# Reading a minibinder's interface with RsfS

The target was the ribosomal silencing factor RsfS from Gammaproteobacteria.

Target sequence: MTKVERVREALEQAKADDIVVLDVRSLTDITDTMIVASGTSTRHVTSIGRKVDDALRAAGYKPQGVEGLGDGEWVLIDCADVITHVMHPKTRAFYALEKLWSEEFGAREDGRRERGPRR

Starting minibinder sequence: SFFAVLKYYVGKLLRKAKKKGYDKEVKEIEKNAKDELKKVSDEDYKGLTLEEVKKTPLFQYIKQIIKILRQ

Predicted structure:
């Protein structure tokens, strides 16, 4: 199992909502993949965060940083090439993290003109 | 909290820049970020809109470091 798959499995087992996996290699140098999910309460957010951290450690990974477990509003688990964010729904909607990273931290200048061949 | 996440990203980006040999380019940003972190706390970031967060010094430092990493 890949690191991303282990995080996704842990999120699903913890019953996290709205799980999104973002390839951010073209947007930022911070990491390769960002995973974003929501919990239903501060306690649920904390519980999800602990499960992700535990699952990564059980798989032999060592997260470089874990933030936000104390308040349960926004938890960050930095596992190097995969960073996971677990947020309360109000925090997630307010700071649309997907949009923030794609628009503000990306290095592109012509991002408005999409040229997707799939259409 | 959003403050805790920005603080973490500033630190991570600074470490990455130094590892890539951009120590001198980020030296002033690192000093300014350290000074800013002494002045602000979670309370200063509570209730900010996304547009307000984008104007904060910590957000601006993240943008500056990303630009250095991409040059």
């Amino acid at each position: 199992m890949t690191k991303v798959e282990r995080v996704r499995e842990a999120l699903e087992q913890a019953k996290a909502d709205d799980i999104v996996v973002l390839d951010v290699r073209s947007l930022t140098d911070i990491t390769d993949t960002m995973i974003v999910a929501s919990g239903t309460s501060t306690r649920h957010v904390t519980s999800i965060g602990r499960k992700v951290d535990d699952a990564l450690r059980a798989a032999g990974y060592k997260p470089q940083g874990v933030e936000g477990l104390g308040d349960g509003e926004w938890v960050l688990i930095d596992c190097a090439d995969v960073i996971t964010h677990v947020m309360h729904p109000k925090t997630r909607a307010f700071y649309a993290l997907e949009k923030l990273w794609s628009e503000e931290f990306g290095a592109r200048e012509d991002g408005r003109r999409e040229r997707g061949p799939r259409r | 909290s959003f403050f805790a996440v920005l603080k973490y990203y500033v630190g991570k980006l600074l470490r990455k820049a130094k590892k890539k040999g951009y120590d001198k380019e980020v030296k002033e940003i690192e000093k300014n970020a350290k000074d800013e972190l002494k002045k602000v706390s979670d309370e200063d970031y509570k209730g900010l809109t996304l547009e307000e967060v984008k104007k904060t010094p910590l957000f601006q430092y993240i943008k500056q470091i990303i630009k250095i990493l991409r040059q």

All structures and all verdicts on binding here came from computed predictions, not from measurements.

## Helix 4 and its surroundings

The first design carried F59V in helix 4 of the binder, where the phenylalanine had rested against the target's L100, E104 and F105. The calculation had no clear preference, so the starting sequence remained the incumbent, the design on which the next mutation was made. Valine reached only F105, while the binder's K54 gained a salt bridge to the target's E103. The ring's wider reach was apparently dispensable, or the new charge pair made up for it.

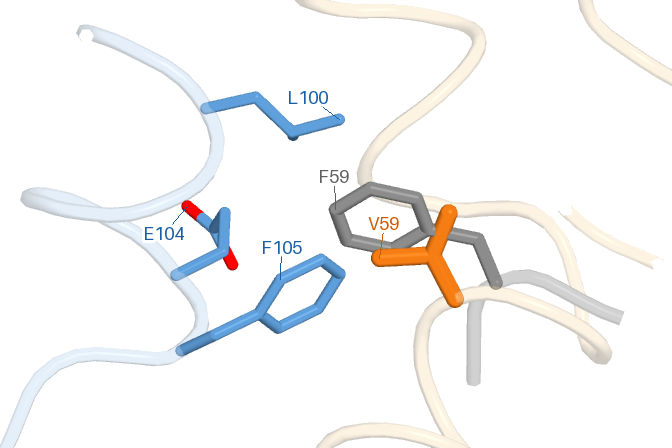
F59V beside target L100, E104 and F105, with the old side chain in gray, the new one in orange and the target's residues in blue. In every panel, a dashed line is a polar contact in that particular model; some don't hold up in repeat predictions, and the text doesn't count them.

T49W put a large aromatic side chain on a binder loop, where threonine had touched the target's F94. This design was neither favored nor disfavored, and it was set aside. Tryptophan also lay against F94, and the salt bridge from binder K54 to target E103 appeared again. The added bulk found no further partner, which may be why it made so little difference.

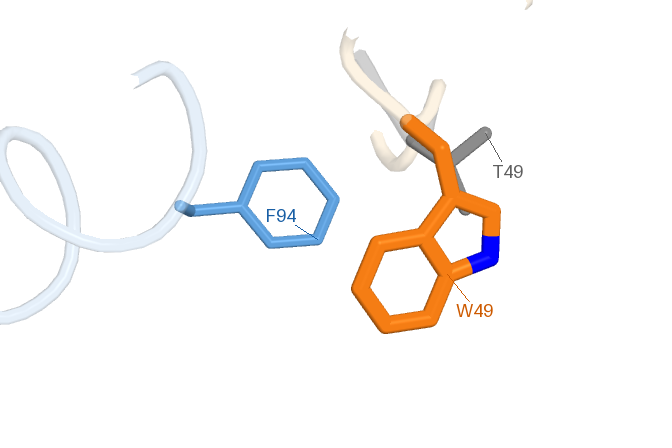
T49W next to the target's F94.

The next design combined K12L in helix 1 with R70W in helix 4. The binder's K12 had lain along the target's I30, D78 and I83, with a hydrogen bond to Q64 and a salt bridge to D78. Its R70 had hydrogen-bonded to the backbone of target L27 and touched A107. The calculation disfavored the pair, and the incumbent stayed. The binder could not be placed reliably, so there were no new contacts to read. Removing positive, hydrogen-bonding side chains from an acidic surface was a plausible cause, but this design could not apportion the blame.

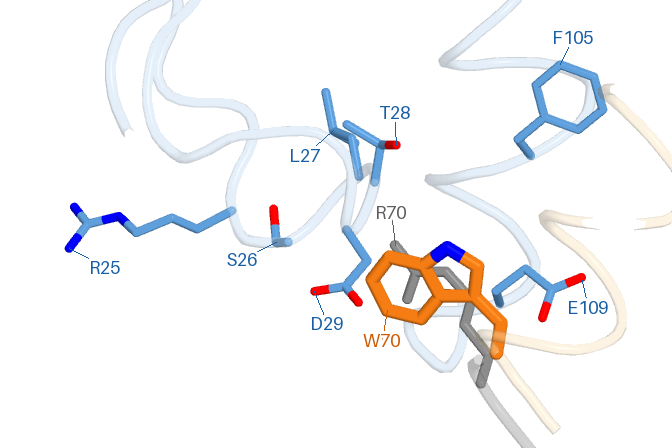
R70W with the target's R25 to D29 stretch, F105 and E109.

I62V trimmed a methylene from a helix 4 residue that leaned on the target's F105. The design came out about level with the incumbent and was not kept. Valine still met F105, suggesting that a slightly smaller branched side chain could do the same job.

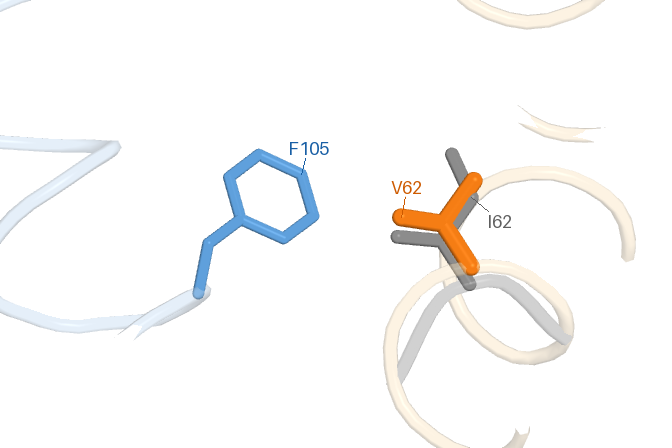
I62V alongside the target's F105.

G47V added a side chain at a binder loop position with no lasting contact to the target. The calculation was indifferent, and glycine stayed. Valine made no steady contact either, and the loop seemed able to accommodate a less flexible residue.

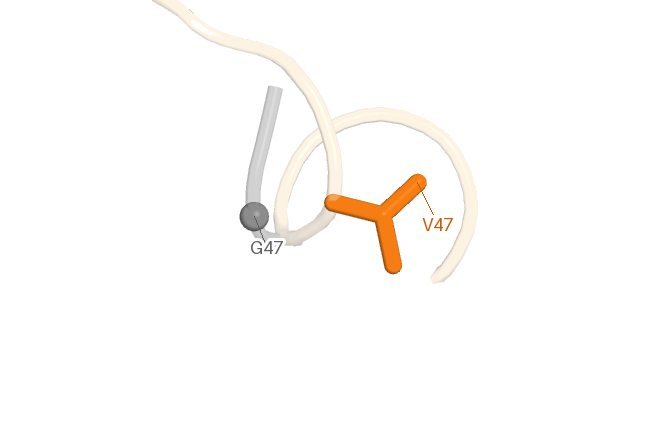
G47V, with no target residue near enough to be drawn.

## Acidic and aromatic partners of helices 1 and 4

K12H changed only the helix 1 lysine that paired with the target's D78, hydrogen-bonded to Q64 and lay against I30 and I83. It was disfavored by the calculation and dropped. Once more, no trustworthy arrangement of the complex emerged. Histidine is shorter than lysine and mostly uncharged at neutral pH, so it probably could not replace the salt bridge. Losing K12 might therefore have been enough to explain the K12L and R70W result, although R70W was never tested alone.

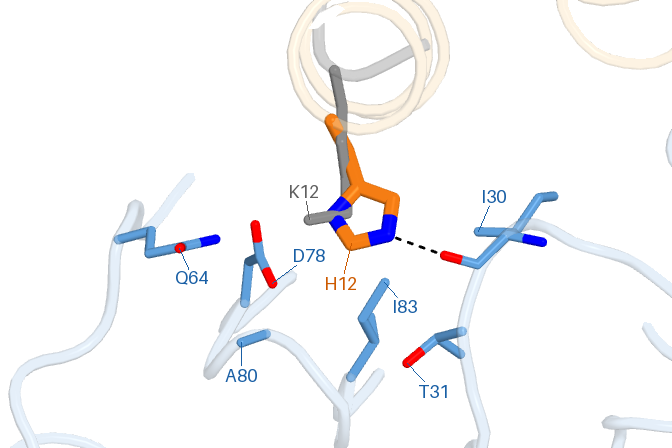
K12H among the target's I30, Q64, D78, A80 and I83.

F2M and K63L came together. In helix 1, F2 had sat against the target's W74 and Y95, and in helix 4, K63 had formed a salt bridge with the target's E104. The calculation favored this design, which became the incumbent with both mutations. M2 kept the same aromatic partners, whereas L63 only grazed target E104 and F105. Elsewhere, binder Y8 gained a hydrogen bond to the backbone of target G65, binder R70 gained a salt bridge to target D29, and binder Y9 lost its packing against target H85. Flexible methionine may have let helix 1 settle more comfortably, but neither mutation could be credited separately.

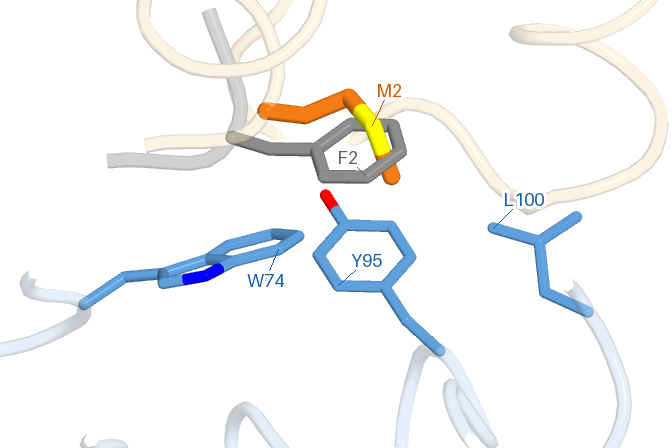
F2M with the target's W74, Y95 and L100.

I66D placed a carboxylate in helix 4, where isoleucine had made a nonpolar contact with the target's F105. The mutation was favored by the calculation and carried forward. Aspartate still touched F105, but it also nestled against the target's T28, hydrogen-bonding to that residue and to the backbone of D29. In addition, binder K20 formed a salt bridge with target D29, and binder R70 came against T28. The likely lesson was that this target loop offered polar groups that a hydrocarbon side chain could not satisfy. Even beside an acidic residue, a carboxylate can accept hydrogen bonds from hydroxyls and backbone amides.

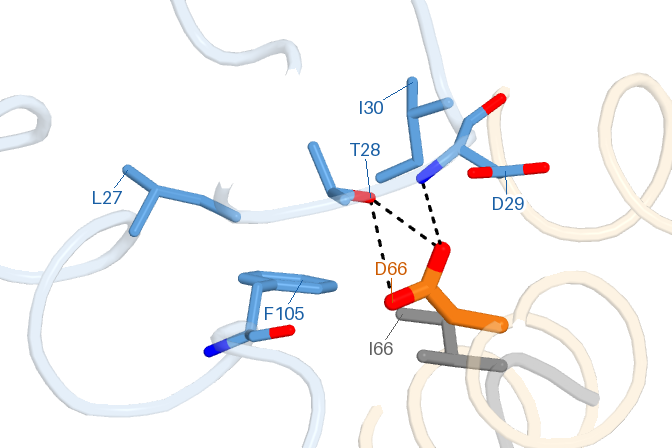
I66D beside the target's L27, T28, D29, I30 and F105.

## The binder's loops and the face of helix 4

T49S removed a methyl group from the binder's loop threonine, which by then only brushed the target's F94. The calculation leaned neither way, leaving the incumbent in place. Serine made the same faint contact. Since tryptophan had also been neutral here, side-chain size seemed to matter little.

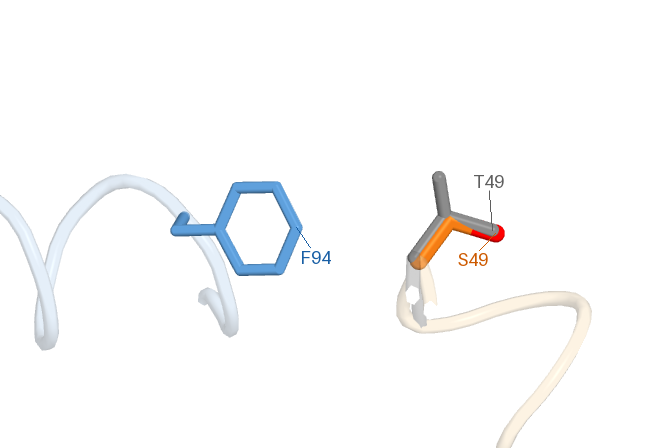
T49S near the target's F94.

In the incumbent, the binder's L63 rested on the target's E104 and F105, and L63G took that side chain away. No clear preference resulted, and leucine was retained. Glycine kept only a slight contact with F105. That even a residue poorly suited to helices was tolerated suggested that the leucine's packing contributed little.

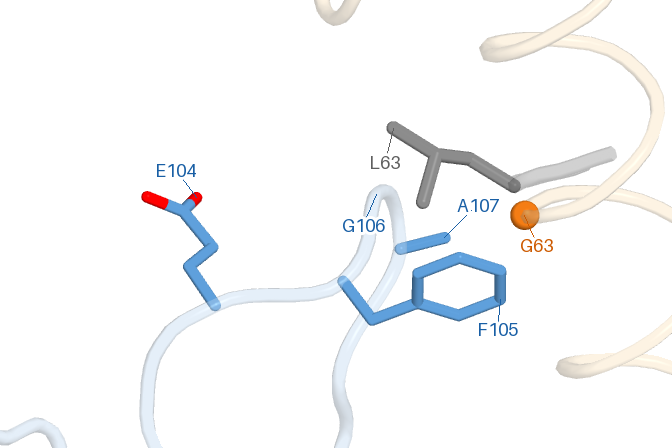
L63G with the target's E104, F105, G106 and A107.

S1M lengthened the binder's first residue, which had lightly touched the target's D71 and W74. The calculation disfavored it, so serine stayed. Methionine spread over the target's E67, G68 and W74, while far away the binder's R70 met target L27 and came close to the like-charged R108. A greasy chain beside acidic E67, or that distant repulsion, might have outweighed the added packing.

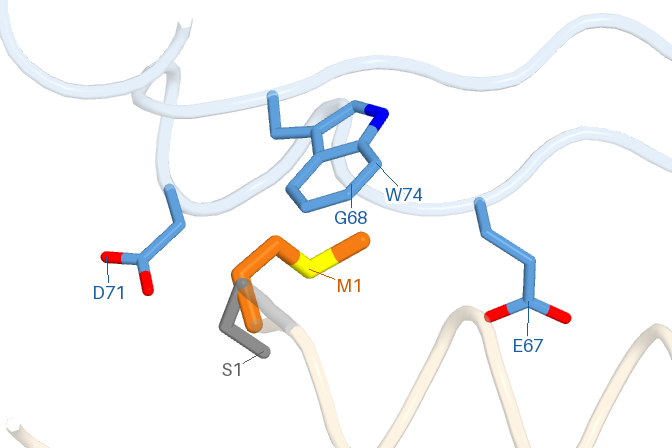
S1M amid the target's E67, G68, D71 and W74.

D66Q substituted a longer, neutral amide for the binder aspartate that hydrogen-bonded to target T28 and the D29 backbone and touched F105. The design ran about even with the incumbent, which kept D66. Glutamine preserved those hydrogen bonds and lay against T28 and D29, though no longer F105. Among other shifts, binder K20 lost its salt bridge to target D29, and binder Y9 traded target I83 for M34. Hydrogen bonding to the loop, more than negative charge, thus appeared to be what mattered at position 66.

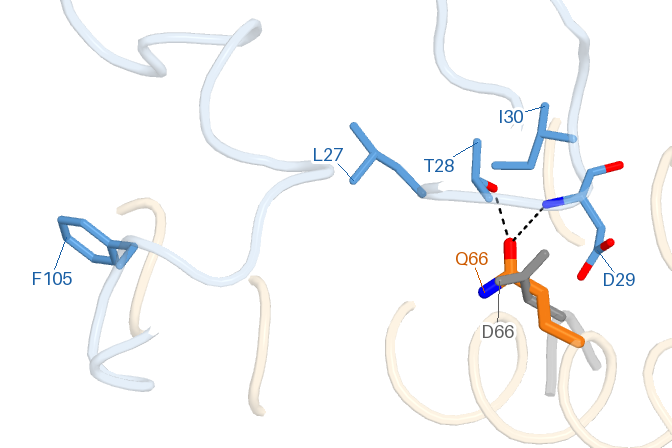
D66Q beside the target's L27 to I30 loop segment and F105.

## The N terminus and the tyrosines of helix 1

One design joined S1I to Y9W. The binder's S1 had skimmed target D71 and W74, while its Y9 had fitted among the target's I30, L76, I83, H85 and W101, with a hydrogen bond to H85. The combination was strongly disfavored by the calculation, and neither mutation was kept. I1 lay against W74, and W9 retained only I30 and W101, without the hydrogen bond. Tryptophan may have been too bulky for the tyrosine's niche, but position 1 had already proved sensitive, so either mutation could have contributed.

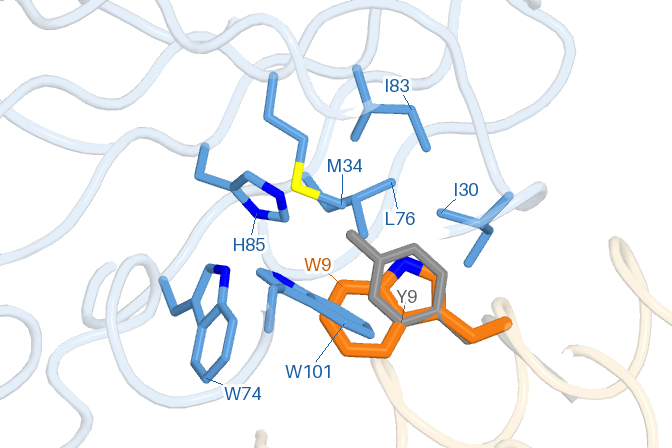
Y9W with target residues including I30, L76, I83, H85 and W101.

Y8F removed the hydroxyl from a binder tyrosine that covered the target's G65, E67, L76 and D78 and hydrogen-bonded to D78 and the G65 backbone. The calculation disfavored the change, and the incumbent stood. Phenylalanine covered the same residues without the hydrogen bonds, and binder R70 picked up a contact with target L27. A large ring pressed against polar groups probably carried a cost once it offered them no partner.

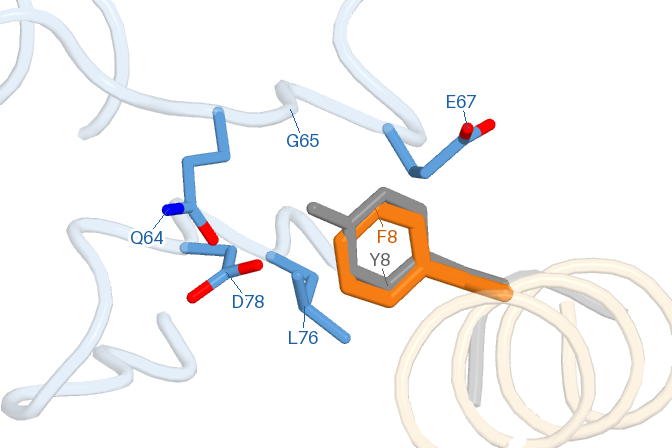
Y8F against the target's Q64, G65, E67, L76 and D78.

S1W put an indole in place of the binder's terminal serine, with its glancing contacts to target D71 and W74. This design was disfavored by a wide margin and discarded. Tryptophan reached the target's W74, T91 and A93, contacts that did not by themselves explain so large a drop. Still, every design with a bigger, hydrophobic first residue had fared worse, which pointed to a preference for something small and polar.

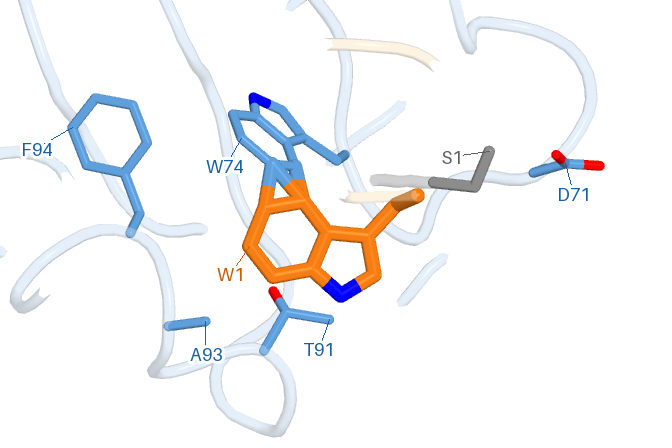
S1W near the target's D71, W74, T91, A93 and F94.

## Loops on both sides and the target's strands

Near the end of helix 4, L69N exchanged a leucine that touched the target's D29 for an amide of similar size. The calculation favored it, and it became part of the incumbent. Asparagine kept the contact and added a hydrogen bond to D29, while binder L13 also came against D29 and binder R70 against target L27. As at position 66, the gain probably came from giving this polar loop a hydrogen-bonding partner in place of hydrocarbon.

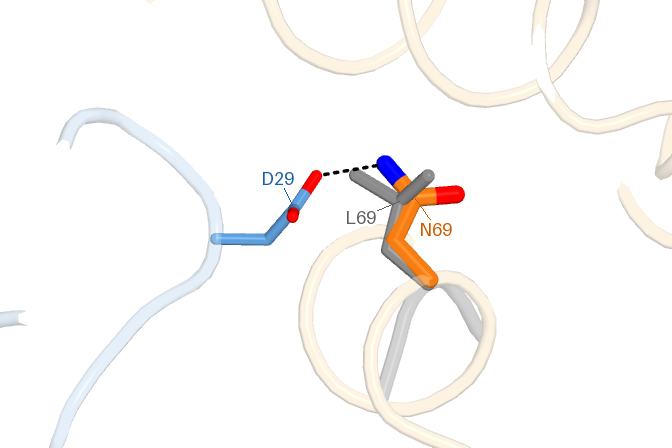
L69N next to the target's D29.

K46P altered a binder loop residue that had no persistent contact with the target. It was disfavored by the calculation, so lysine remained. Proline made no steady contact either, although binder K54 gained packing against target L100 and a salt bridge to E103. The contacts did not account for the result, which may have reflected proline's constraint on the loop backbone.

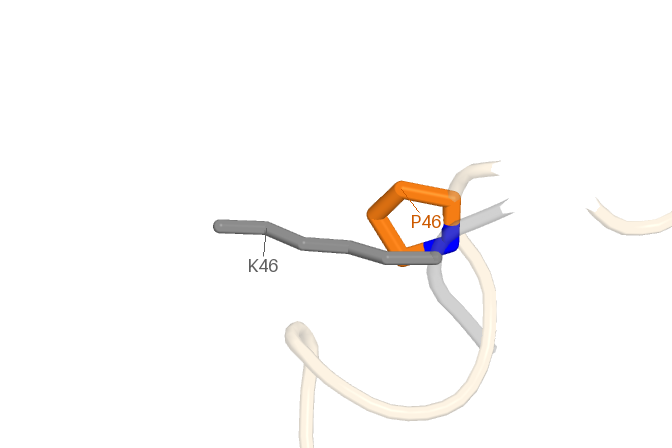
K46P, with no target residue close enough to appear.

Y8T put a small hydroxyl-bearing residue in place of the binder tyrosine that spanned target G65, E67, L76 and D78 and hydrogen-bonded to G65 and D78. The calculation rated the two designs about alike, and Y8 was kept. Threonine touched only L76 and D78, without those hydrogen bonds. The binder's A4 and V5 gained contacts with target E67 and H85, respectively, while its Y9, K12 and K16 lost interactions with target L76, Q64 and D29. Helix 1 may have shifted to compensate, with threonine leaving the polar groups more open to water than phenylalanine had.

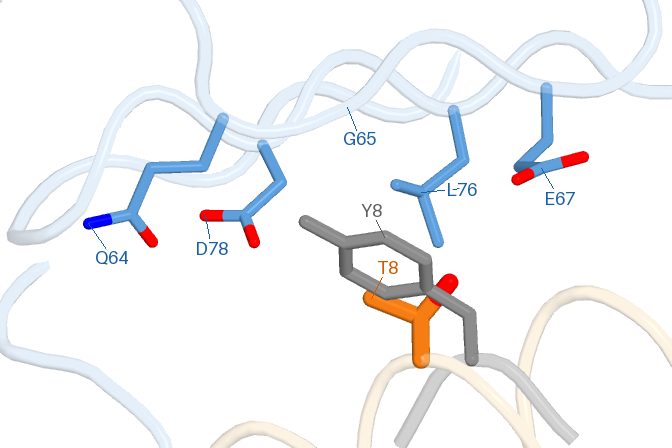
Y8T with the target's Q64, G65, E67, L76 and D78.

## The interface as a whole

The best design overall carried F2M, K63L, I66D and L69N. The calculation strongly favored it over the start and modelled its interface with confidence.

Final sequence: SMFAVLKYYVGKLLRKAKKKGYDKEVKEIEKNAKDELKKVSDEDYKGLTLEEVKKTPLFQYILQIDKINRQ

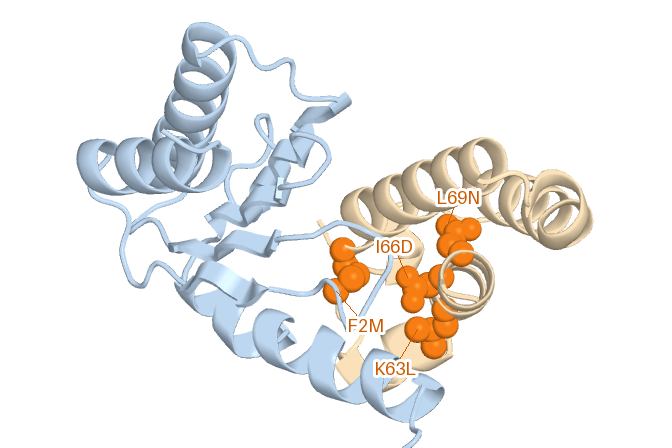
The whole final complex, with the target in pale blue, the binder in pale orange and the side chains that differ from the start as orange spheres.

The predictions favored a binder whose helix 1 lay across the target's strands. Binder M2 and V5 supplied nonpolar surface for the target's W74, L76 and Y95, and binder Y9 filled a largely hydrophobic niche while hydrogen-bonding to target H85. Position 12 appeared to need a long, positive side chain for target D78. At position 8, tyrosine and threonine both served, but phenylalanine was disfavored.

Along helix 4, the predictions favored hydrogen-bonding partners for the target's T28 and D29: aspartate or glutamine at binder position 66, and asparagine at 69. Binder positions 59, 62 and 63, facing the target helix around F105, each tolerated a smaller residue, and loop positions 47 and 49 were permissive. For predicted binding, the changes to avoid were replacing the binder's K12, putting a large hydrophobic residue at position 1, alone or together with Y9W, and introducing proline at position 46.